The target is a DUF4219 domain-containing protein from Pentapetalae.

Target sequence: MSSLAKQISVLIFSGQNYDYWAIKMKTYFQSQKLWEIVEEGVTLPEDSSTSSSAEKGKLENKKAKDSEALYYIQTAVADHIFPRISVATSAKEAWSILQGI

Starting binder sequence: MSKKKLEKLKIKLEKLQENVDFLKKKLRELKSEEPSEENEREIRRIKFYIRINEKKIAELKKEIEKASQ

Modelled complex:
């Protein structure tokens, strides 16, 4: 866990290397089965009472994976970029912010 | 409409709490490792994100309480 975080921290998005950074980050997320969460996000139901126990379990797993992916994005940015993604509450949101820089 | 808005706020609250829980877990892991400039920088960033999320959680709890009255 910490060695993977150190790997990501060596590849830092500084605002000028998005294409290279994005390829490396996407490859990492694919290897960890996290890219789907970053790309598609987590769809929350309007009413949790209509979800089965299995569906609720899958949603909780997706929310946990989203928090993990968000953390990795947060560690992979330079100090001057860091405040710009501080408003993001999901990995998809953080990724979209960086993509628009 | 009011009930649907309240449910959306509660779901957002749950997501923010999950983010904080994950960050607190990572913070504990980093504090247990050998000190380094990299670890100290990451610890400072994590503490900042925790504070931002906890502030949003407090604001959201107030909003939920108002909406439920």

All structures and binding effects described here are computed predictions, and none has been measured.

## Round 1: E38D

The predicted change in binding for E38D is essentially nil. Glu38, in the binder's second helix, donates little beyond a hydrogen bond with the target's Ser9. Aspartate keeps the charge but is one carbon shorter and makes no lasting contact, which suggests that this bond is dispensable. The starting sequence remains the best design so far.

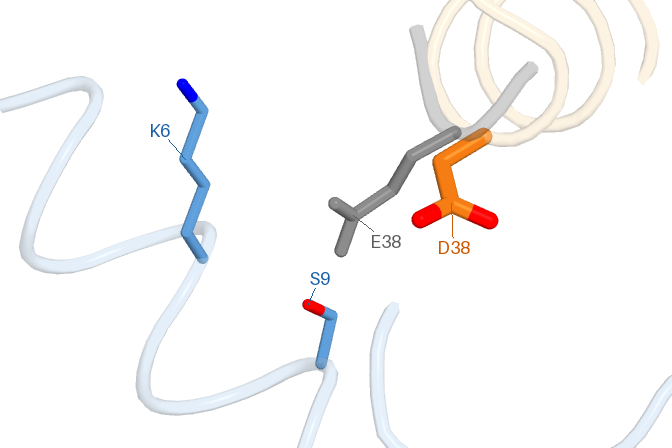
E38D near the target's Lys6 and Ser9, with the old side chain in gray, the new one in orange and target residues in blue. In every panel, a dashed line is a polar contact in that particular model; the discussion ignores those that don't recur across predictions.

## Round 2: N19V

If the binder takes on N19V, its engagement with the target will likely be impaired. Asn19, in the first helix, hydrogen-bonds to the target's Ser67 and to the backbone of its Thr89. Valine rests against the target's Leu70 instead, but its hydrocarbon side chain can make neither bond, and the binder's Lys15 also stops packing on the target's Asp66. The new nonpolar contact appears to be poor compensation, and Asn19 stays.

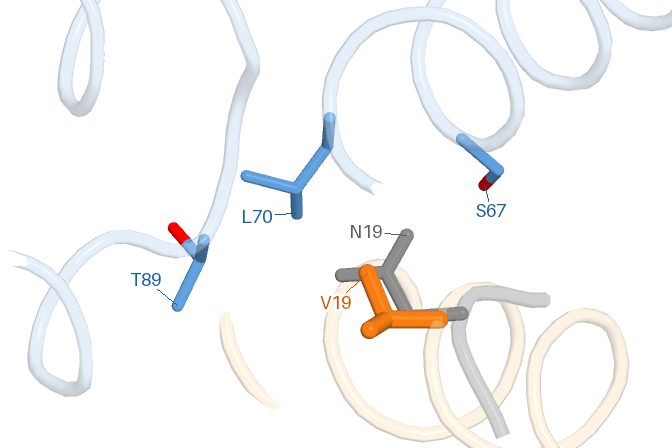
N19V with the target's Ser67, Leu70 and Thr89.

## Round 3: E63Q

The expected consequence of E63Q is unchanged binding. Position 63 of the binder, in the second helix, has no steady contact with the target as either glutamate or glutamine, so removing its charge disturbs no pairing. The substitution is not kept.

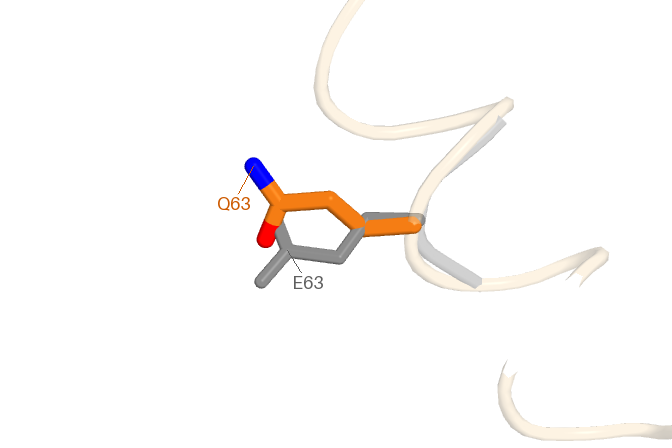
E63Q, with the old binder laid onto the new pose and no target residue close enough to be drawn.

## Round 4: E18S

With E18S, the binder is predicted to hold the target more firmly. Glu18, in the first helix, packs against the target's Lys63 without forming a salt bridge. Serine instead hydrogen-bonds to the target's Ser67, and the backbone of the binder's neighboring Asn19 gains a bond to the same residue. A small polar side chain probably lets the two helices fit more closely here. This becomes the best design so far.

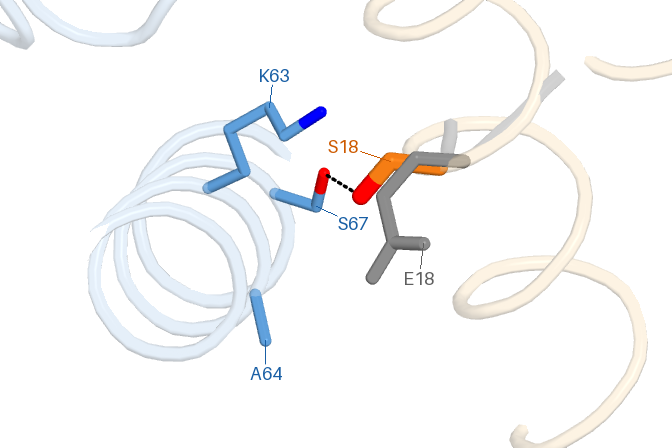
E18S with the target's Lys63, Ala64 and Ser67.

## Round 5: E38R

In the model, E38R pushes binding neither up nor down. Arginine hydrogen-bonds to the target's Ser9, just as the binder's Glu38 does. Since both shortening the side chain and reversing its charge make little difference, this position seems to contribute little. Glu38 is retained.

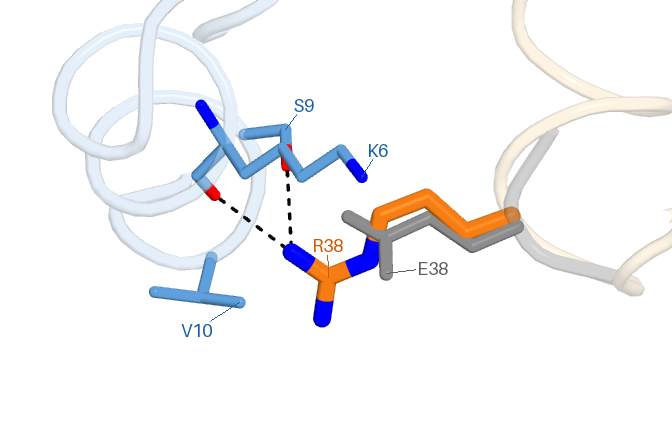
E38R with the target's Lys6, Ser9 and Val10.

## Round 6: K4Y

For K4Y, the computed effect on binding is negligible. Lys4, near the start of the binder's first helix, forms a salt bridge with the target's Glu46, whereas tyrosine finds no stable partner. An ion pair at the edge of an interface competes with water and is often worth little, which may be the case here. Lys4 stays.

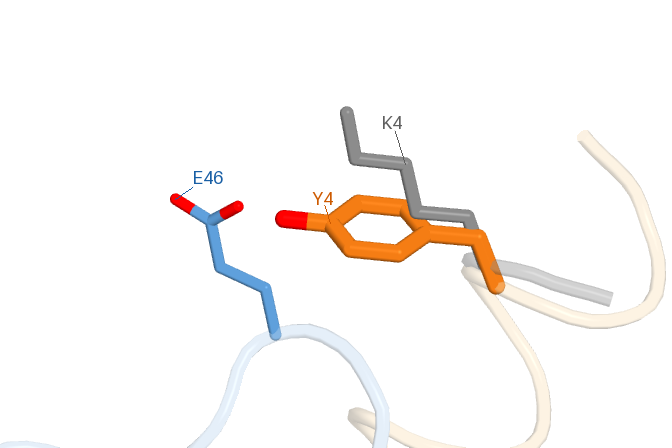
K4Y beside the target's Glu46.

## Round 7: K15Q

Should the binder acquire K15Q, it is expected to engage the target better. Lys15, in the first helix, packs on the target's Lys63 and Asp66, forms a salt bridge with Asp66, and hydrogen-bonds to Ser67 and the Thr89 backbone. Glutamine keeps the packing and the Ser67 bond, gives up the salt bridge and the Thr89 bond, and adds a hydrogen bond to the Lys63 backbone.

Nearby, the binder's Ser18 also bonds to that backbone and links its own backbone to the target's Ser67, while the binder's Ile11 loses contact with the target's Glu46. The neutral amide seems to complete a hydrogen-bond network worth more than the lost contacts. The best design so far now carries E18S/K15Q.

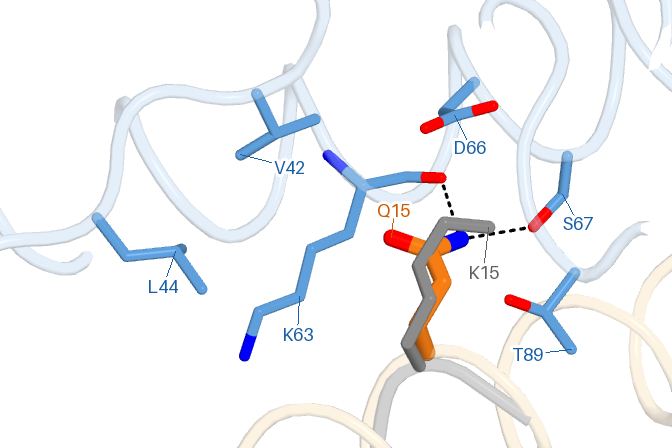
K15Q among the target's Lys63, Asp66, Ser67 and Thr89.

## Round 8: K61E

K61E results in much the same predicted binding. It reverses a charge in the binder's second helix, but neither lysine nor glutamate touches the target consistently from there. The substitution is set aside.

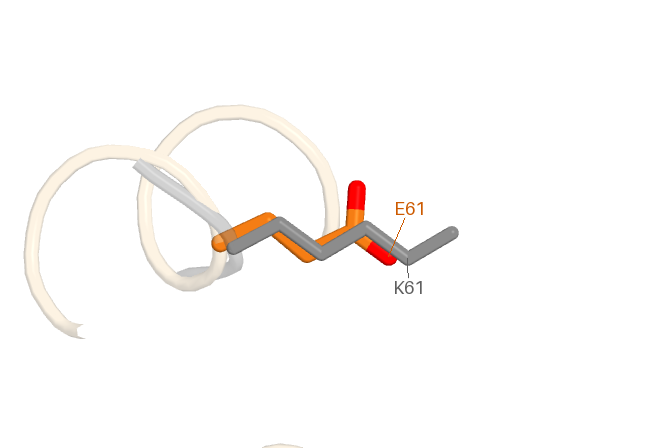
K61E, with no target residue near enough to be shown.

## Round 9: K66E

Carrying K66E, the binder is modelled to hold the target about as firmly as before. Its Lys66 lies near the end of the second helix and makes no steady target contact, nor does the glutamate that replaces it. Lys66 remains.

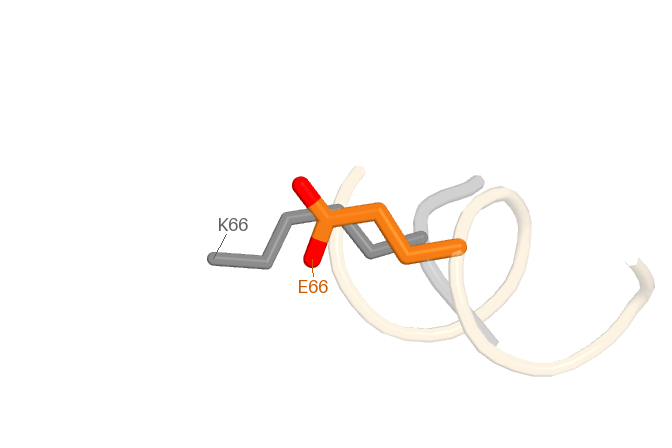
K66E, with no target residue within drawing range.

## Round 10: E34P

E34P leaves predicted binding about where it was. The binder's Glu34 sits in the loop between its helices, and neither it nor proline engages the target. Proline restricts the backbone, which a loop often accommodates more easily than a helix does, but it brings no evident gain and is not adopted.

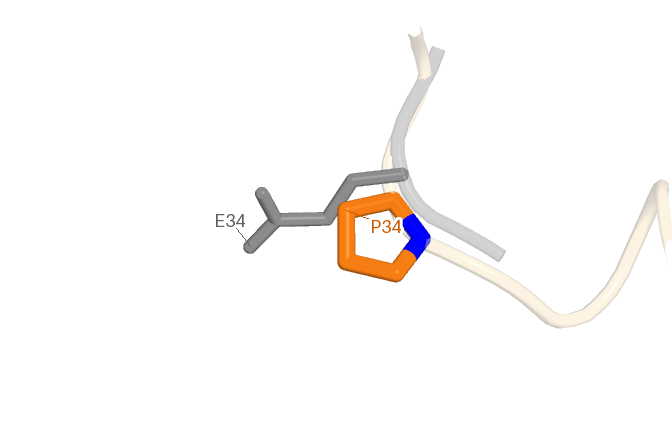
E34P, with no target residue close enough to appear.

## Round 11: Q15R

The predicted change in binding for Q15R is a decrease. The binder's Gln15 packs on the target's Lys63 and Asp66 and hydrogen-bonds to the Lys63 backbone and Ser67. Arginine trades these contacts for a salt bridge with Asp66 and a bond to the backbone of the target's Val42, and the binder's Ile11 again packs on the target's Glu46. The longer side chain apparently reaches other partners at the expense of more valuable ones, so Gln15 stays.

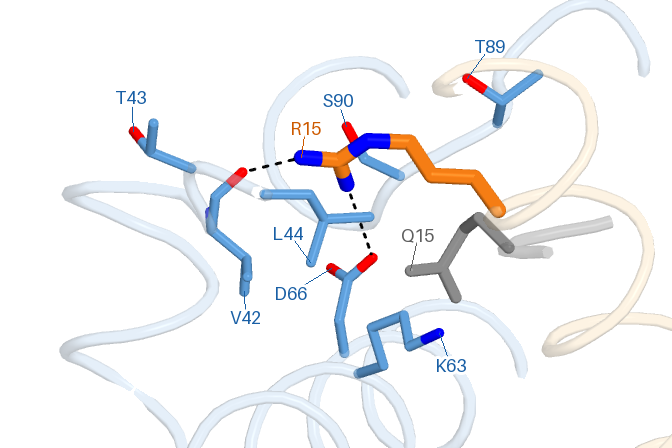
Q15R with the target's Val42, Lys63, Asp66 and Thr89.

## Round 12: K26M

If K26M is introduced, engagement with the target will likely be preserved. The binder's Lys26, in the first helix, lies against the target's Tyr71, and methionine does the same, suggesting that the contact relies on the long side chain more than on its charge. The binder's Tyr49 loses a hydrogen bond to the backbone of the target's Phe82 at no apparent cost. Lys26 is kept.

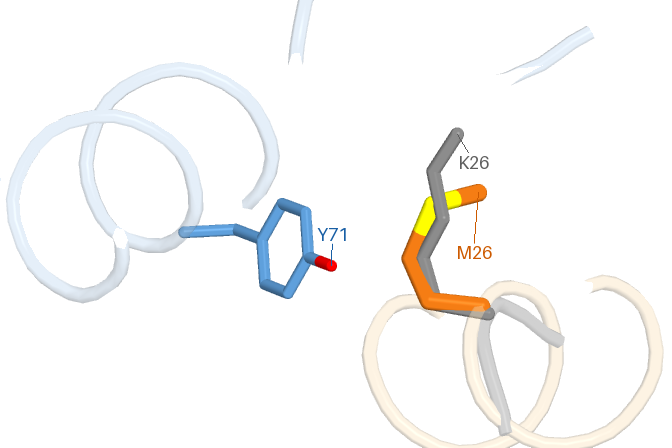
K26M against the target's Tyr71.

## Round 13: I46V

The computed consequence of I46V is little change in binding. The binder's Ile46 packs on the target's Tyr71 from the second helix, while valine, one carbon smaller, only grazes it. The binder's Phe22, Leu23 and Lys26 also cover this ring, which may explain the tolerance. Ile46 stays.

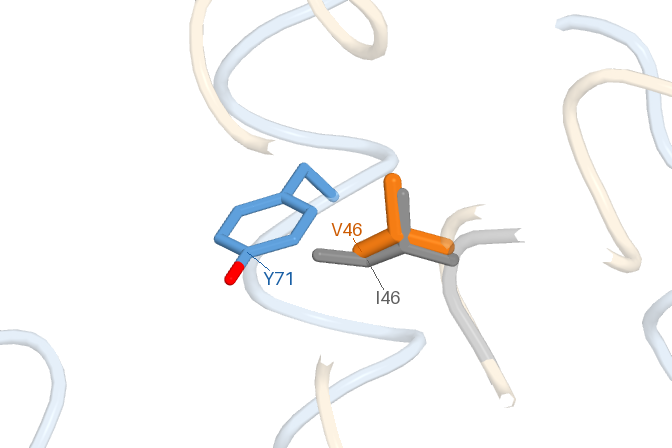
I46V beside the target's Tyr71.

## Round 14: Q15E

With Q15E, the binder is predicted to hold the target less firmly. Glutamate loses the contacts that the binder's Gln15 makes with the target's Lys63, Asp66 and Ser67, and bonds only to its Thr89. The bond from the binder's Tyr49 to the target's Phe82 backbone also disappears.

Glutamate is nearly the same shape as glutamine, but it cannot donate a hydrogen bond to a backbone carbonyl, and it brings negative charge near Asp66. Either could account for the result. Gln15 is retained.

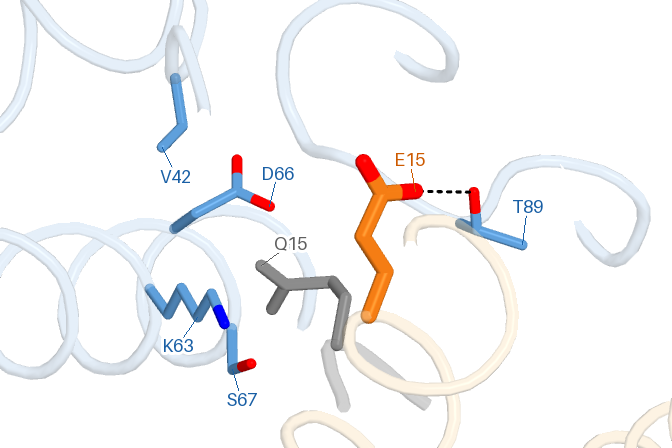
Q15E with the target's Lys63, Asp66, Ser67 and Thr89.

## Round 15: E7S

E7S moves modelled binding in neither direction. The binder's Glu7, in the first helix, just brushes the target's Glu46, whereas serine packs on it and hydrogen-bonds to its backbone. The new contacts do not explain the lack of gain, though this peripheral spot also seemed unimportant with K4Y. Glu7 stays.

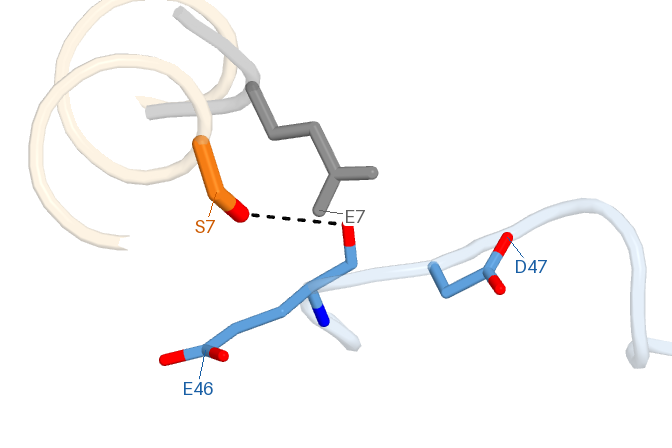
E7S near the target's Glu46 and Asp47.

## Round 16: L16I

For L16I, no appreciable change in binding is predicted. Leucine and isoleucine both pack on the target's Thr89 from the binder's first helix, so the contact seems to accept either branching pattern. The binder's Tyr49 again loses its bond to the target's Phe82 backbone without evident penalty. Leu16 remains.

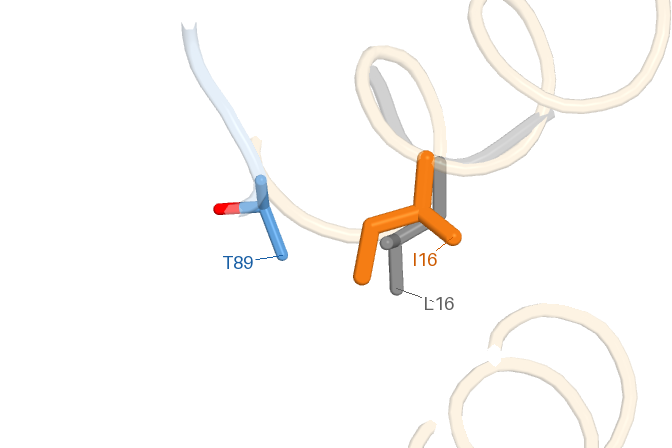
L16I against the target's Thr89.

## Round 17: Y49K

If the binder takes on Y49K, its engagement with the target will likely be enhanced. Tyr49, in the second helix, packs on the target's Gln74, Phe82 and Ser86 and hydrogen-bonds to the Phe82 backbone. Lysine keeps only the Phe82 packing and adds a hydrogen bond to Gln74.

Elsewhere, the binder's Glu7 bonds to the target's Ser48, its Glu14 packs on the target's Lys63, and its Glu42 bonds to the target's Thr75. These scattered gains suggest that a slender, flexible side chain lets the whole binder settle better than the rigid ring does. Y49K joins the best design so far.

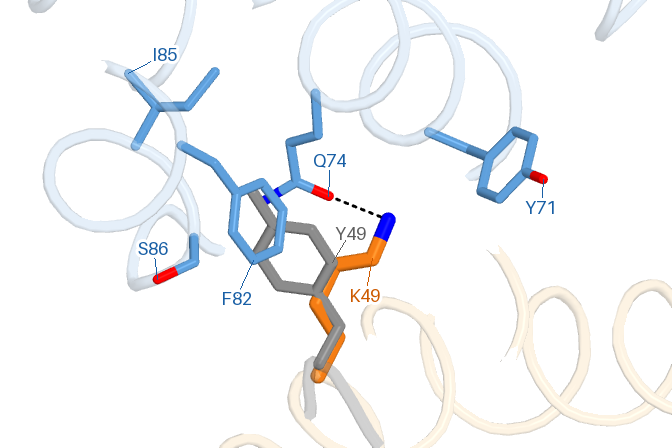
Y49K with the target's Gln74, Phe82 and Ser86.

## Round 18: Q15R

Made in the design that carries Lys49, Q15R pushes predicted binding downward. Arginine again abandons the packing and hydrogen bonds that the binder's Gln15 makes with the target's Lys63, Asp66 and Ser67. This time it bonds only to the backbone of the target's Val42, with no salt bridge. The preference for glutamine thus holds in both settings, and Gln15 stays.

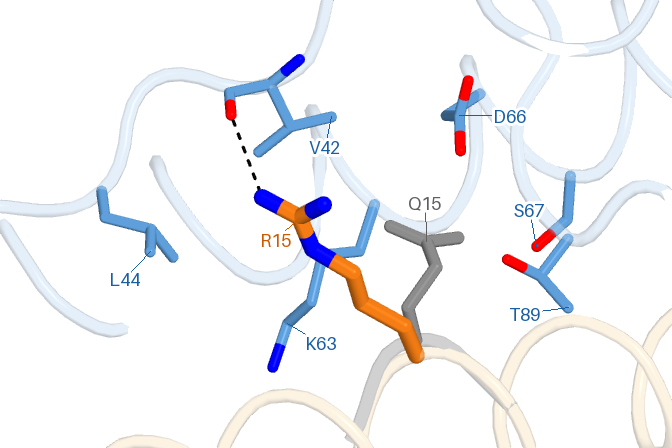
Q15R with the target's Val42, Lys63, Asp66 and Ser67.

## The final design

The best design overall carries K15Q/E18S/Y49K. It is predicted to bind far better than the starting design, and its interface is modelled with confidence.

Final binder sequence: MSKKKLEKLKIKLEQLQSNVDFLKKKLRELKSEEPSEENEREIRRIKFKIRINEKKIAELKKEIEKASQ

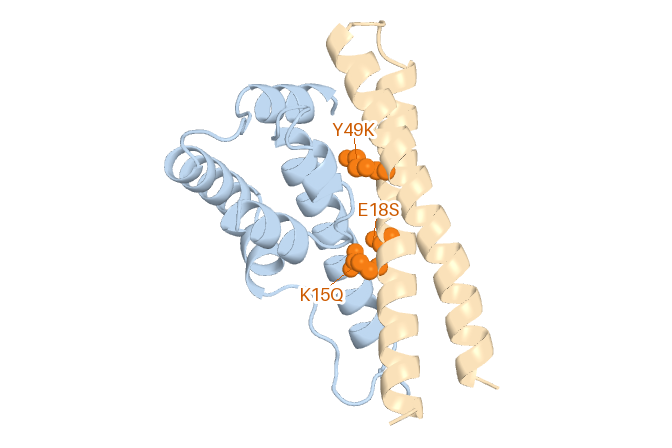
The whole final complex, with the target in pale blue, the binder in pale orange and the side chains that differ from the start as orange spheres.

## What the target wants from a binder

The predictions favor neutral hydrogen-bonding side chains facing the target's Lys63 and Ser67: glutamine at binder position 15, a small serine at 18, and asparagine at 19, which also reaches the target's Thr89 backbone. At position 49 they favor lysine over tyrosine, lying along the target's Phe82 and bonding to its Gln74.

Around these, the binder's Phe22, Leu23, Lys26 and Ile46 cover the target's Tyr71, and its Leu16 rests on Thr89. Modest nonpolar replacements are tolerated at 16, 26 and 46. The binder's Arg41 and Arg45 pair with the target's Asp79, and its Phe48 packs on Phe82, but these residues were never varied, so their importance is untested.

The predictions argue against a charge of either sign at binder position 15, even one that offers a salt bridge, against the larger glutamate at 18, and against trading the hydrogen bonds of Asn19 for valine's packing. The substitutions tried at peripheral positions 4, 7 and 38, and at positions 34, 61, 63 and 66 outside the interface, are expected to make little difference.